Binding the Rhodococcus release factor glutamine methyltransferase

The target is release factor glutamine methyltransferase from Rhodococcus: MLLRLPGVYPPQADTWLLAQVLASQKLGPRSRVLDLCTGTGALSLGALAAGAGRVTAVDLSRRARLNTRLNAAMHRRSIRVVRAAT

The starting minibinder is: MYEVKFEVKSKDFDKIESETVKEFSKVVKEYGEEIKKGARAIVISDEKGDIIYARIFTKSEKIAKILAKAFKKVVEKNGLKYKEEDIKEVKVNN

A model of the two together, with the target as the first chain:
């Protein structure tokens, strides 16, 4: 189950194309993933489920970062959630 | 939908990650409204940690070029060997 807070960028075609890229990758505990403009965190969770050892999720939106943390907690996963630097 | 692909020889994912976040943040601040229309990217290390892949999908060829340039800047400033494919339009199922 994936929560989406109002105003957060929804999963859409770009998300699903990148999910296919992740599915085609050979990921393992040494793999690292940077998920840029994470929105709900869907792709980050997918990367962890595929075996990535660390995922960093980035978004300028505070609401998106909160949404990502909520979804990570619901799935009992750890995502490094970072605000984009200036 | 436009696709950008990079393959980079590097063992230092953390440095590339940090610098990519910085450069992409500048683009998002300047082009935020266009990014909101649909632009996403991931940067992935392979299972051995020897190769870094970057993949970008966006509805805007302009944004694809800008983000590709931003990632290229990171790679080139670090003196890394890389392969960049020409930006390609990818059909999305209706």

Every structure and outcome here is a computer prediction, with nothing measured in a lab.

Is it fair to claim that the F24L, R55K variant binds better than the starting design? No, it is predicted to bind worse. Binder Leu24 still meets target Leu36, and Lys55 adds target Leu18 to its Val21 contact. Leucine may cover Leu36 less fully than the ring does, but neither substitution is tested alone. The start remains the incumbent, the design that each variant builds on until one beats it.

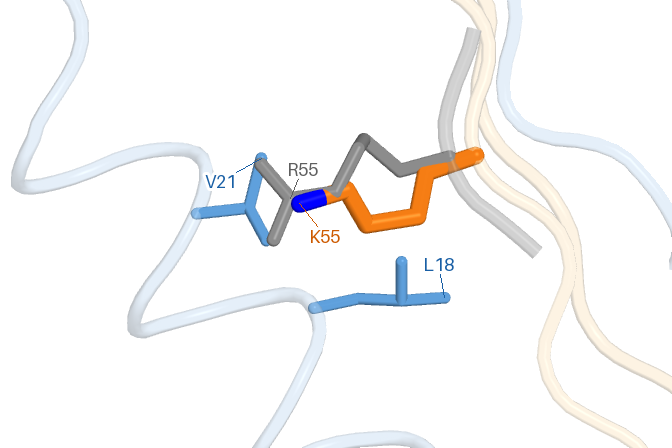
R55K is shown near target Leu18 and Val21, with the old side chain gray, the new one orange and target residues blue. Here and below, any dashes link polar atoms that lie close in one sampled model; the text follows the consensus of the predictions, so the two can differ.

Should we expect F13R, E17N and F57Y to change binding? The prediction leaves it intact. Binder Asn17 gives up salt bridges to target Arg54 and Arg80, Arg13 sits near the like-charged target Arg32, and Tyr57 keeps the phenylalanine's contacts. Those bridges seem dispensable here.

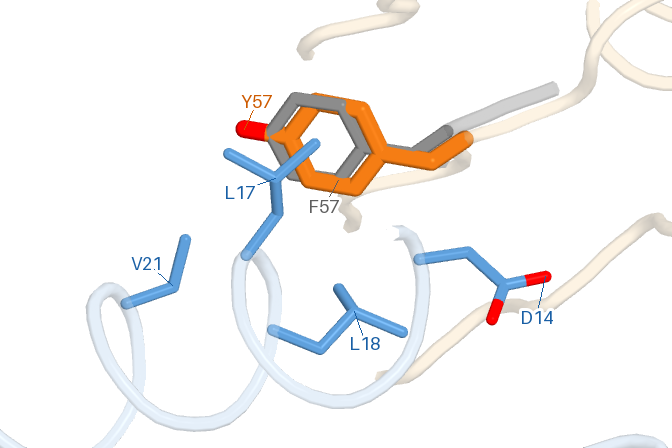
F57Y is shown with target Asp14, Leu17, Leu18 and Val21.

Do R40E and R55K raise, lower or preserve binding? They lower predicted binding. In a binder loop, Arg40 forms a salt bridge with target Asp35 and hydrogen bonds to the target backbone at Leu36 and Cys37. Glu40 loses these and brings negative charge close to target Asp14, a plausible cost. Binder Lys55 still touches target Val21.

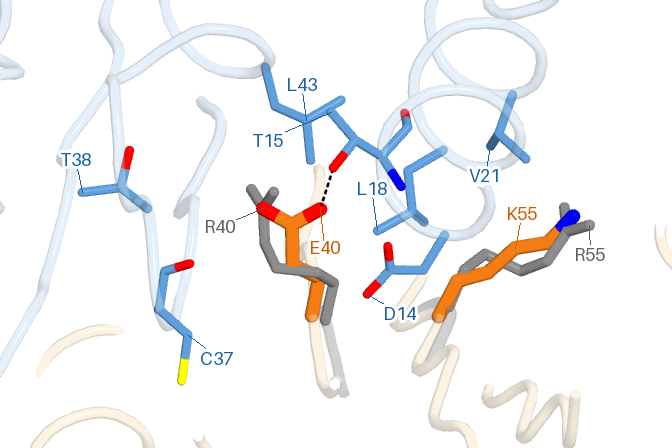
R40E and R55K appear with target Asp14, Thr15, Val21 and Cys37.

Does the F13Y, G38E variant weaken or strengthen the association? It is expected to do neither. Binder Tyr13 stays on target Arg32 and trades contact with target Val33 for a hydrogen bond to the neighbouring Leu34 backbone. Binder Gly38 only grazes the target, and Glu38 finds no lasting partner.

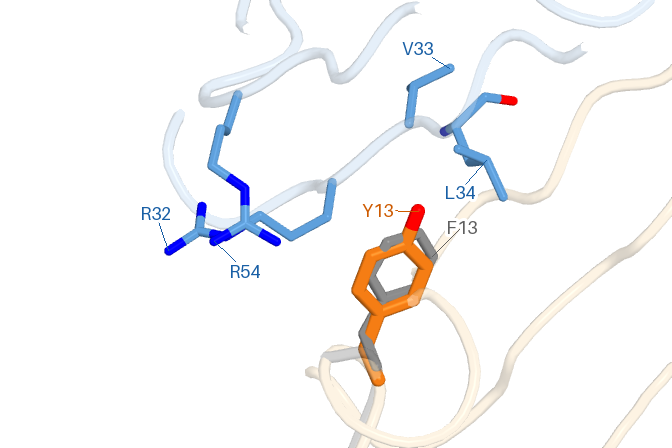
F13Y is shown with target Arg32, Val33, Leu34 and Arg54.

Do R40L and F57Y raise binding? No, predicted binding falls. The binder shifts, with Leu40 lying against target Leu18, Leu22, Asp35 and Leu43, and Tyr57 moving to target Val21. Leucine suits the hydrophobic neighbours but cannot replace arginine's salt bridge and hydrogen bonds, which may contribute to the loss.

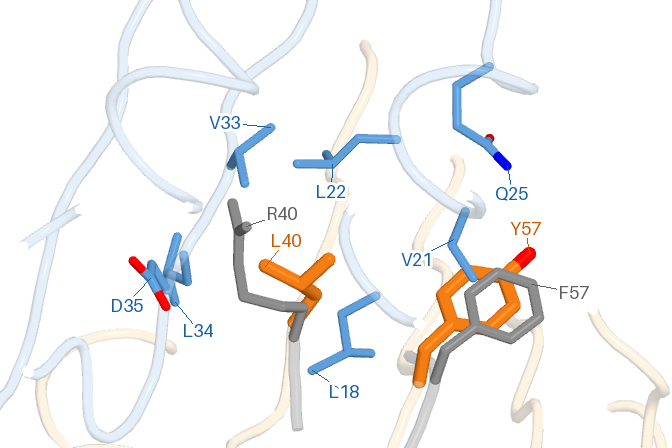
R40L and F57Y appear near target Leu18, Val21 and Asp35, with the old binder laid onto the new pose.

Is the binder improved by E17F, R40M and I44V? Apparently not; computed binding is about the same. The pose shifts, and the salt bridges from binder positions 17 and 40 disappear. Met40 rests among target Leu18, Val21, Leu22 and Leu43, Phe17 on target Arg32 and Thr56, and Val44 on target Arg30 and Ser31. New packing may offset the lost charge pairs.

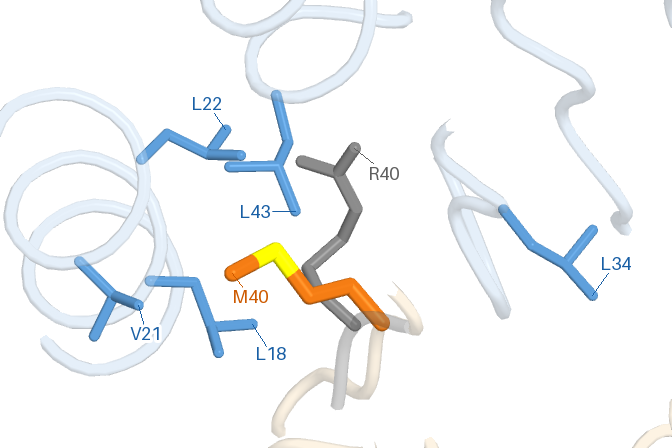
R40M appears near target Leu18, Val21, Leu22 and Leu43, with the old binder laid onto the new pose.

Would you agree that the R40K, S45A variant beats the incumbent? Yes, it is predicted to bind better, and both substitutions carry forward. Binder Lys40 keeps the salt bridge to target Asp35 and the bond to the Cys37 backbone, and now touches target Leu43. Binder Ala45 loses serine's extra hydrogen bond but keeps its backbone pairing with target Arg32. Lysine may fit this site better, though either change could be responsible.

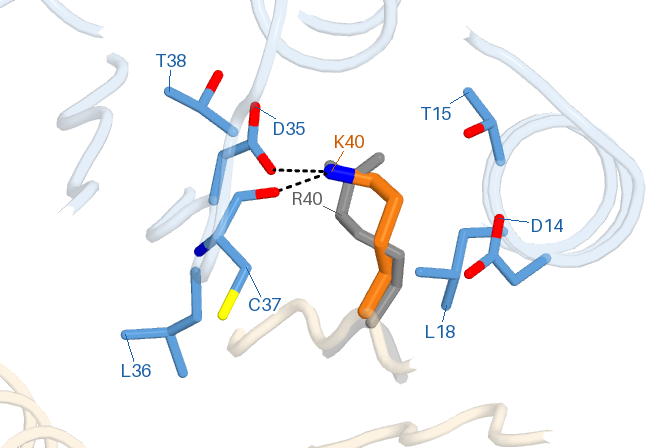
R40K is shown with target Asp14, Thr15, Asp35 and Cys37.

Should E17L and K40F leave binding intact or change it? They change it for the worse in the prediction. The binder shifts, Phe40 lies on target Tyr9 and Leu18 without a bridge to Asp35, and Leu17 touches only target Arg32. This time hydrophobic contacts apparently fail to repay the lost polar ones.

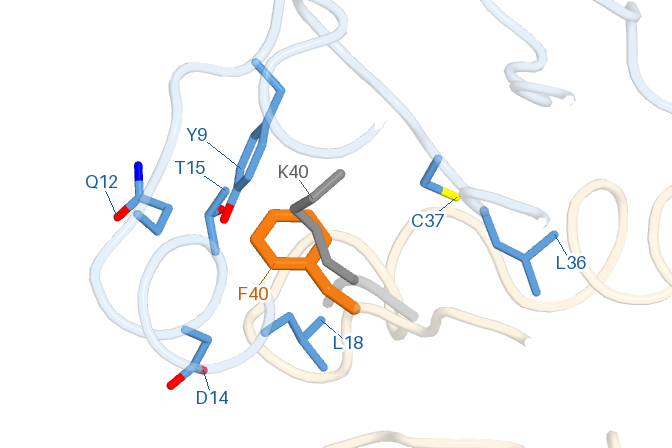
K40F is shown with target Tyr9, Asp14 and Leu18.

What do M1H and F57K do to binding? They are predicted to lower it. Binder His1 keeps target Asp14 but loses Ala13, while Lys57 loses target Asp14 and stays against Leu17 and Leu18. A charged side chain is probably a poorer partner than an aromatic ring for these leucines of the target helix.

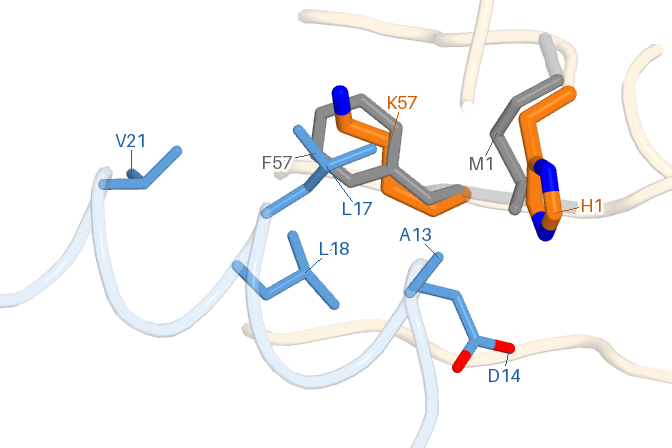
F57K and M1H appear with target Ala13, Asp14, Leu17 and Leu18.

Do E17M, V21Y and I42Y strengthen or weaken the association? They greatly weaken the modelled association. Binder Met17 loses the bridges to target Arg54 and Arg80, and Tyr21 leaves target Leu34 and reaches Val82. Binder Tyr42 keeps isoleucine's neighbours, target Leu18, Val21 and Leu22. Both tyrosines gain hydrogen bonds to the target backbone, yet they may be too bulky for sites that held compact side chains.

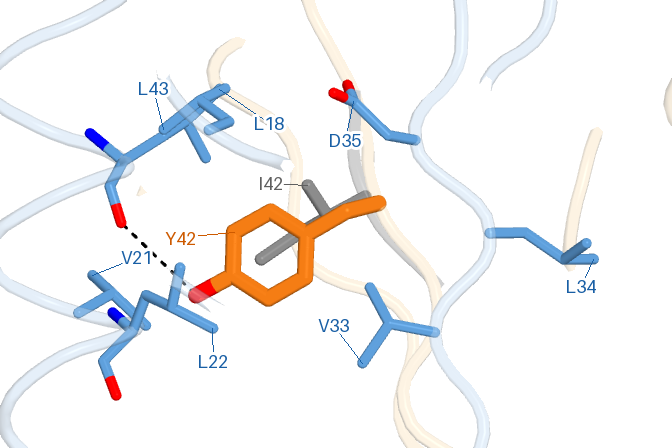
I42Y is shown with target Leu18, Val21 and Leu22.

Does binding rise with A39S and A45G? No, predicted binding is flat. Binder Ser39 gains a backbone hydrogen bond to target Asp14, to no evident benefit. Gly45 keeps the pairing with target Arg32, which uses only main-chain atoms.

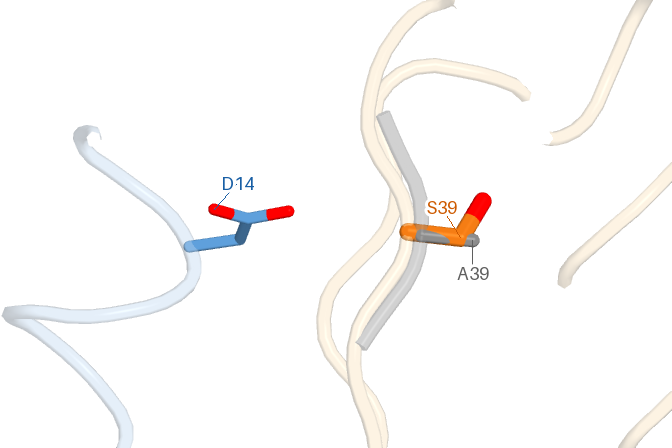
A39S is shown with target Asp14.

Do F24Y, K29L and I42H improve the binder? It appears not; predicted binding worsens. Binder Tyr24 adds a hydrogen bond to the target Cys37 backbone, and Leu29 trades target Leu60 for Ala85. His42 loses target Leu22, and its polar ring may suit that hydrophobic patch poorly, although the three effects cannot be separated.

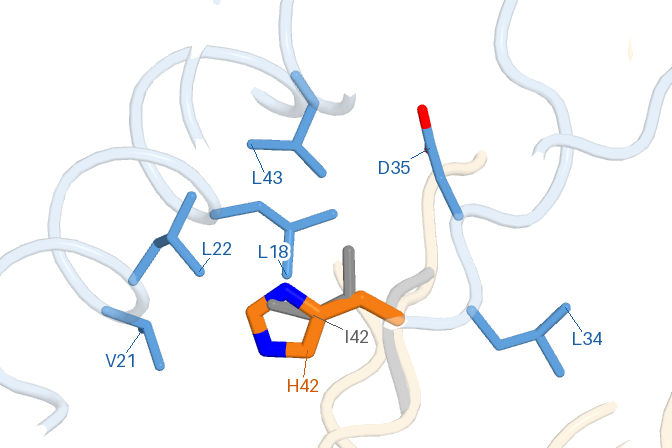
I42H is shown with target Leu18, Val21 and Leu22.

Can we claim that the T20N, K59W variant is a better binder than the incumbent? No, the two are predicted to be about equal. Binder Asn20 only brushes target Leu34, where threonine rested, and Trp59 exchanges a hydrogen bond to target Gln12 for contact with Ala13. Neither old interaction seems essential.

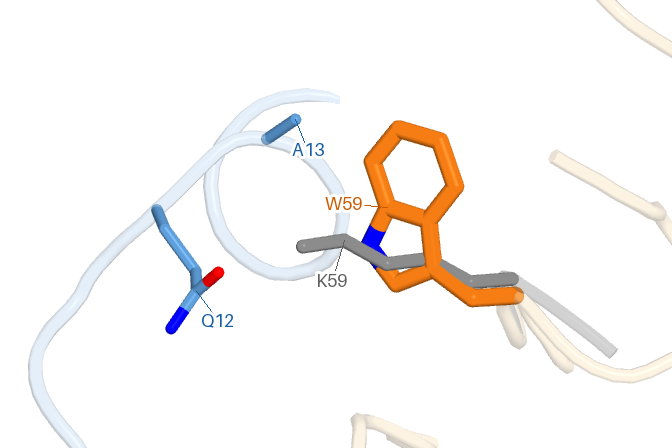
K59W is shown with target Gln12 and Ala13.

Would you expect M1L and K40W to alter binding? They do, and predicted binding is far worse. Binder Leu1 loses methionine's hold on target Ala13 and Asp14. In a shifted pose, Trp40 touches target Thr15, Leu18 and Leu43 but bonds with neither Asp35 nor Cys37. Its large, rigid ring may adapt less readily than the flexible methionine tried at position 40.

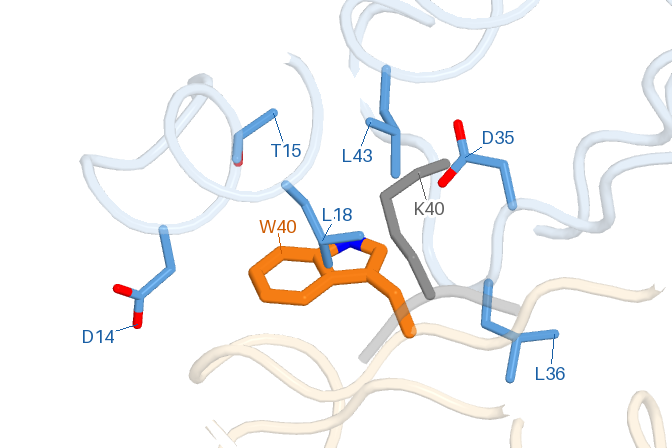
K40W appears near target Thr15, Leu18, Asp35 and Leu43, with the old binder laid onto the new pose.

Is binding raised, lowered or preserved by D46K, A54L and R55K? It is raised in the prediction, and all three join the incumbent. Binder Lys55 hydrogen bonds to target Gln25, whereas arginine lay on target Val21. Lys46 only skims the target, and position 54 still makes no lasting contact. The pose shifts, letting binder Asp14 and Glu17 form salt bridges with target Arg32. That new seating may explain the gain, since R55K also appears in two losing variants.

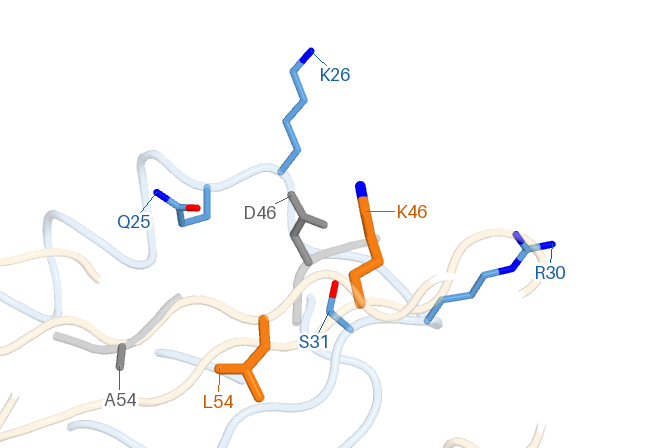
D46K and A54L appear with target Gln25, Lys26, Arg30 and Ser31.

Does the K29F, Y53H variant weaken or strengthen the association? It strengthens the predicted association and becomes the incumbent. On the binder's first helix, Lys29 touches only target Thr86, while Phe29 spreads over target Leu60, Ala84, Ala85 and Thr86. Binder position 53 has no steady contact before or after, so the ring's cover of these mostly nonpolar loop residues is the likelier, though unproven, cause.

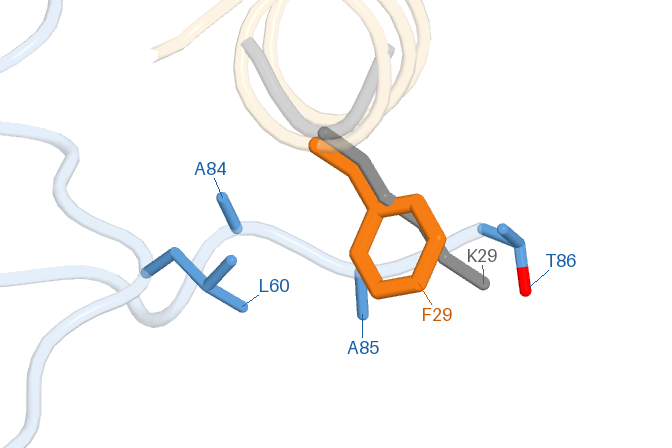
K29F is shown with target Leu60, Ala84, Ala85 and Thr86.

Do F29L and K37L raise binding? No, computed binding stays level, and neither is kept. Binder Leu29 reaches the same target residues as phenylalanine, suggesting that this patch needs hydrophobic bulk more than a ring. Binder Leu37, like the lysine, merely grazes target Tyr9.

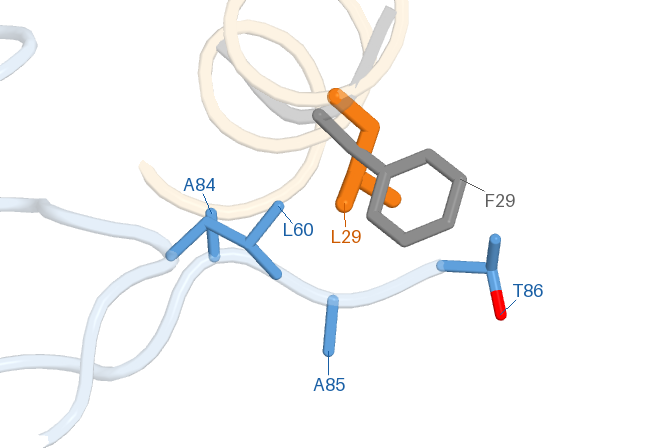
F29L is shown with target Leu60, Ala84, Ala85 and Thr86.

The best design carries K29F, R40K, S45A, D46K, Y53H, A54L and R55K. It has a confidently modelled interface and is predicted to bind far better than the start. Its sequence is: MYEVKFEVKSKDFDKIESETVKEFSKVVFEYGEEIKKGAKAIVIAKEKGDIIHLKIFTKSEKIAKILAKAFKKVVEKNGLKYKEEDIKEVKVNN

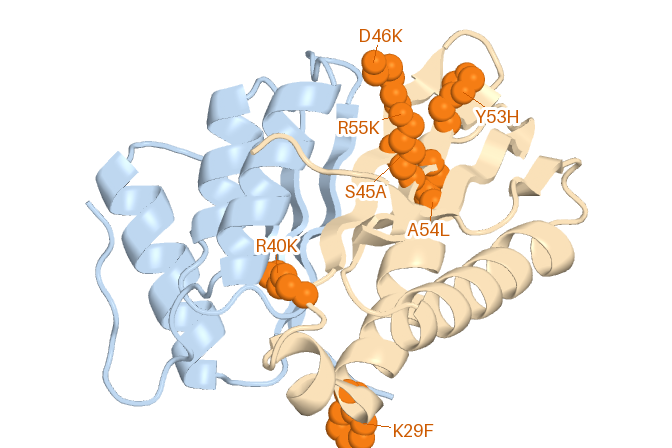
The final complex shows the target in pale blue and the binder in pale orange, with side chains that differ from the start as orange spheres.

The predictions favor a binder strand that pairs, through the backbone at positions 43 and 45, with target Leu34 and Arg32. Nearby they favor lysine at binder position 40, reaching target Asp35 and the Cys37 backbone. Variants with glutamate, leucine or an aromatic residue there fare worse, while one with methionine breaks even in a shifted pose.

Around this core, the predictions favor compact hydrophobic residues at binder positions 21 and 42, facing target Leu34 and Leu18 respectively. They also favor phenylalanine at 24 and 57, and phenylalanine or leucine at 29 to cover target Leu60 and Ala84 through Thr86. In the best pose, binder Asp14 and Glu17 meet target Arg32 and Arg54, and binder Lys55 meets target Gln25. Tyrosine at binder position 21, tyrosine or histidine at 42 and lysine at 57 look best avoided, though each is seen only alongside other substitutions.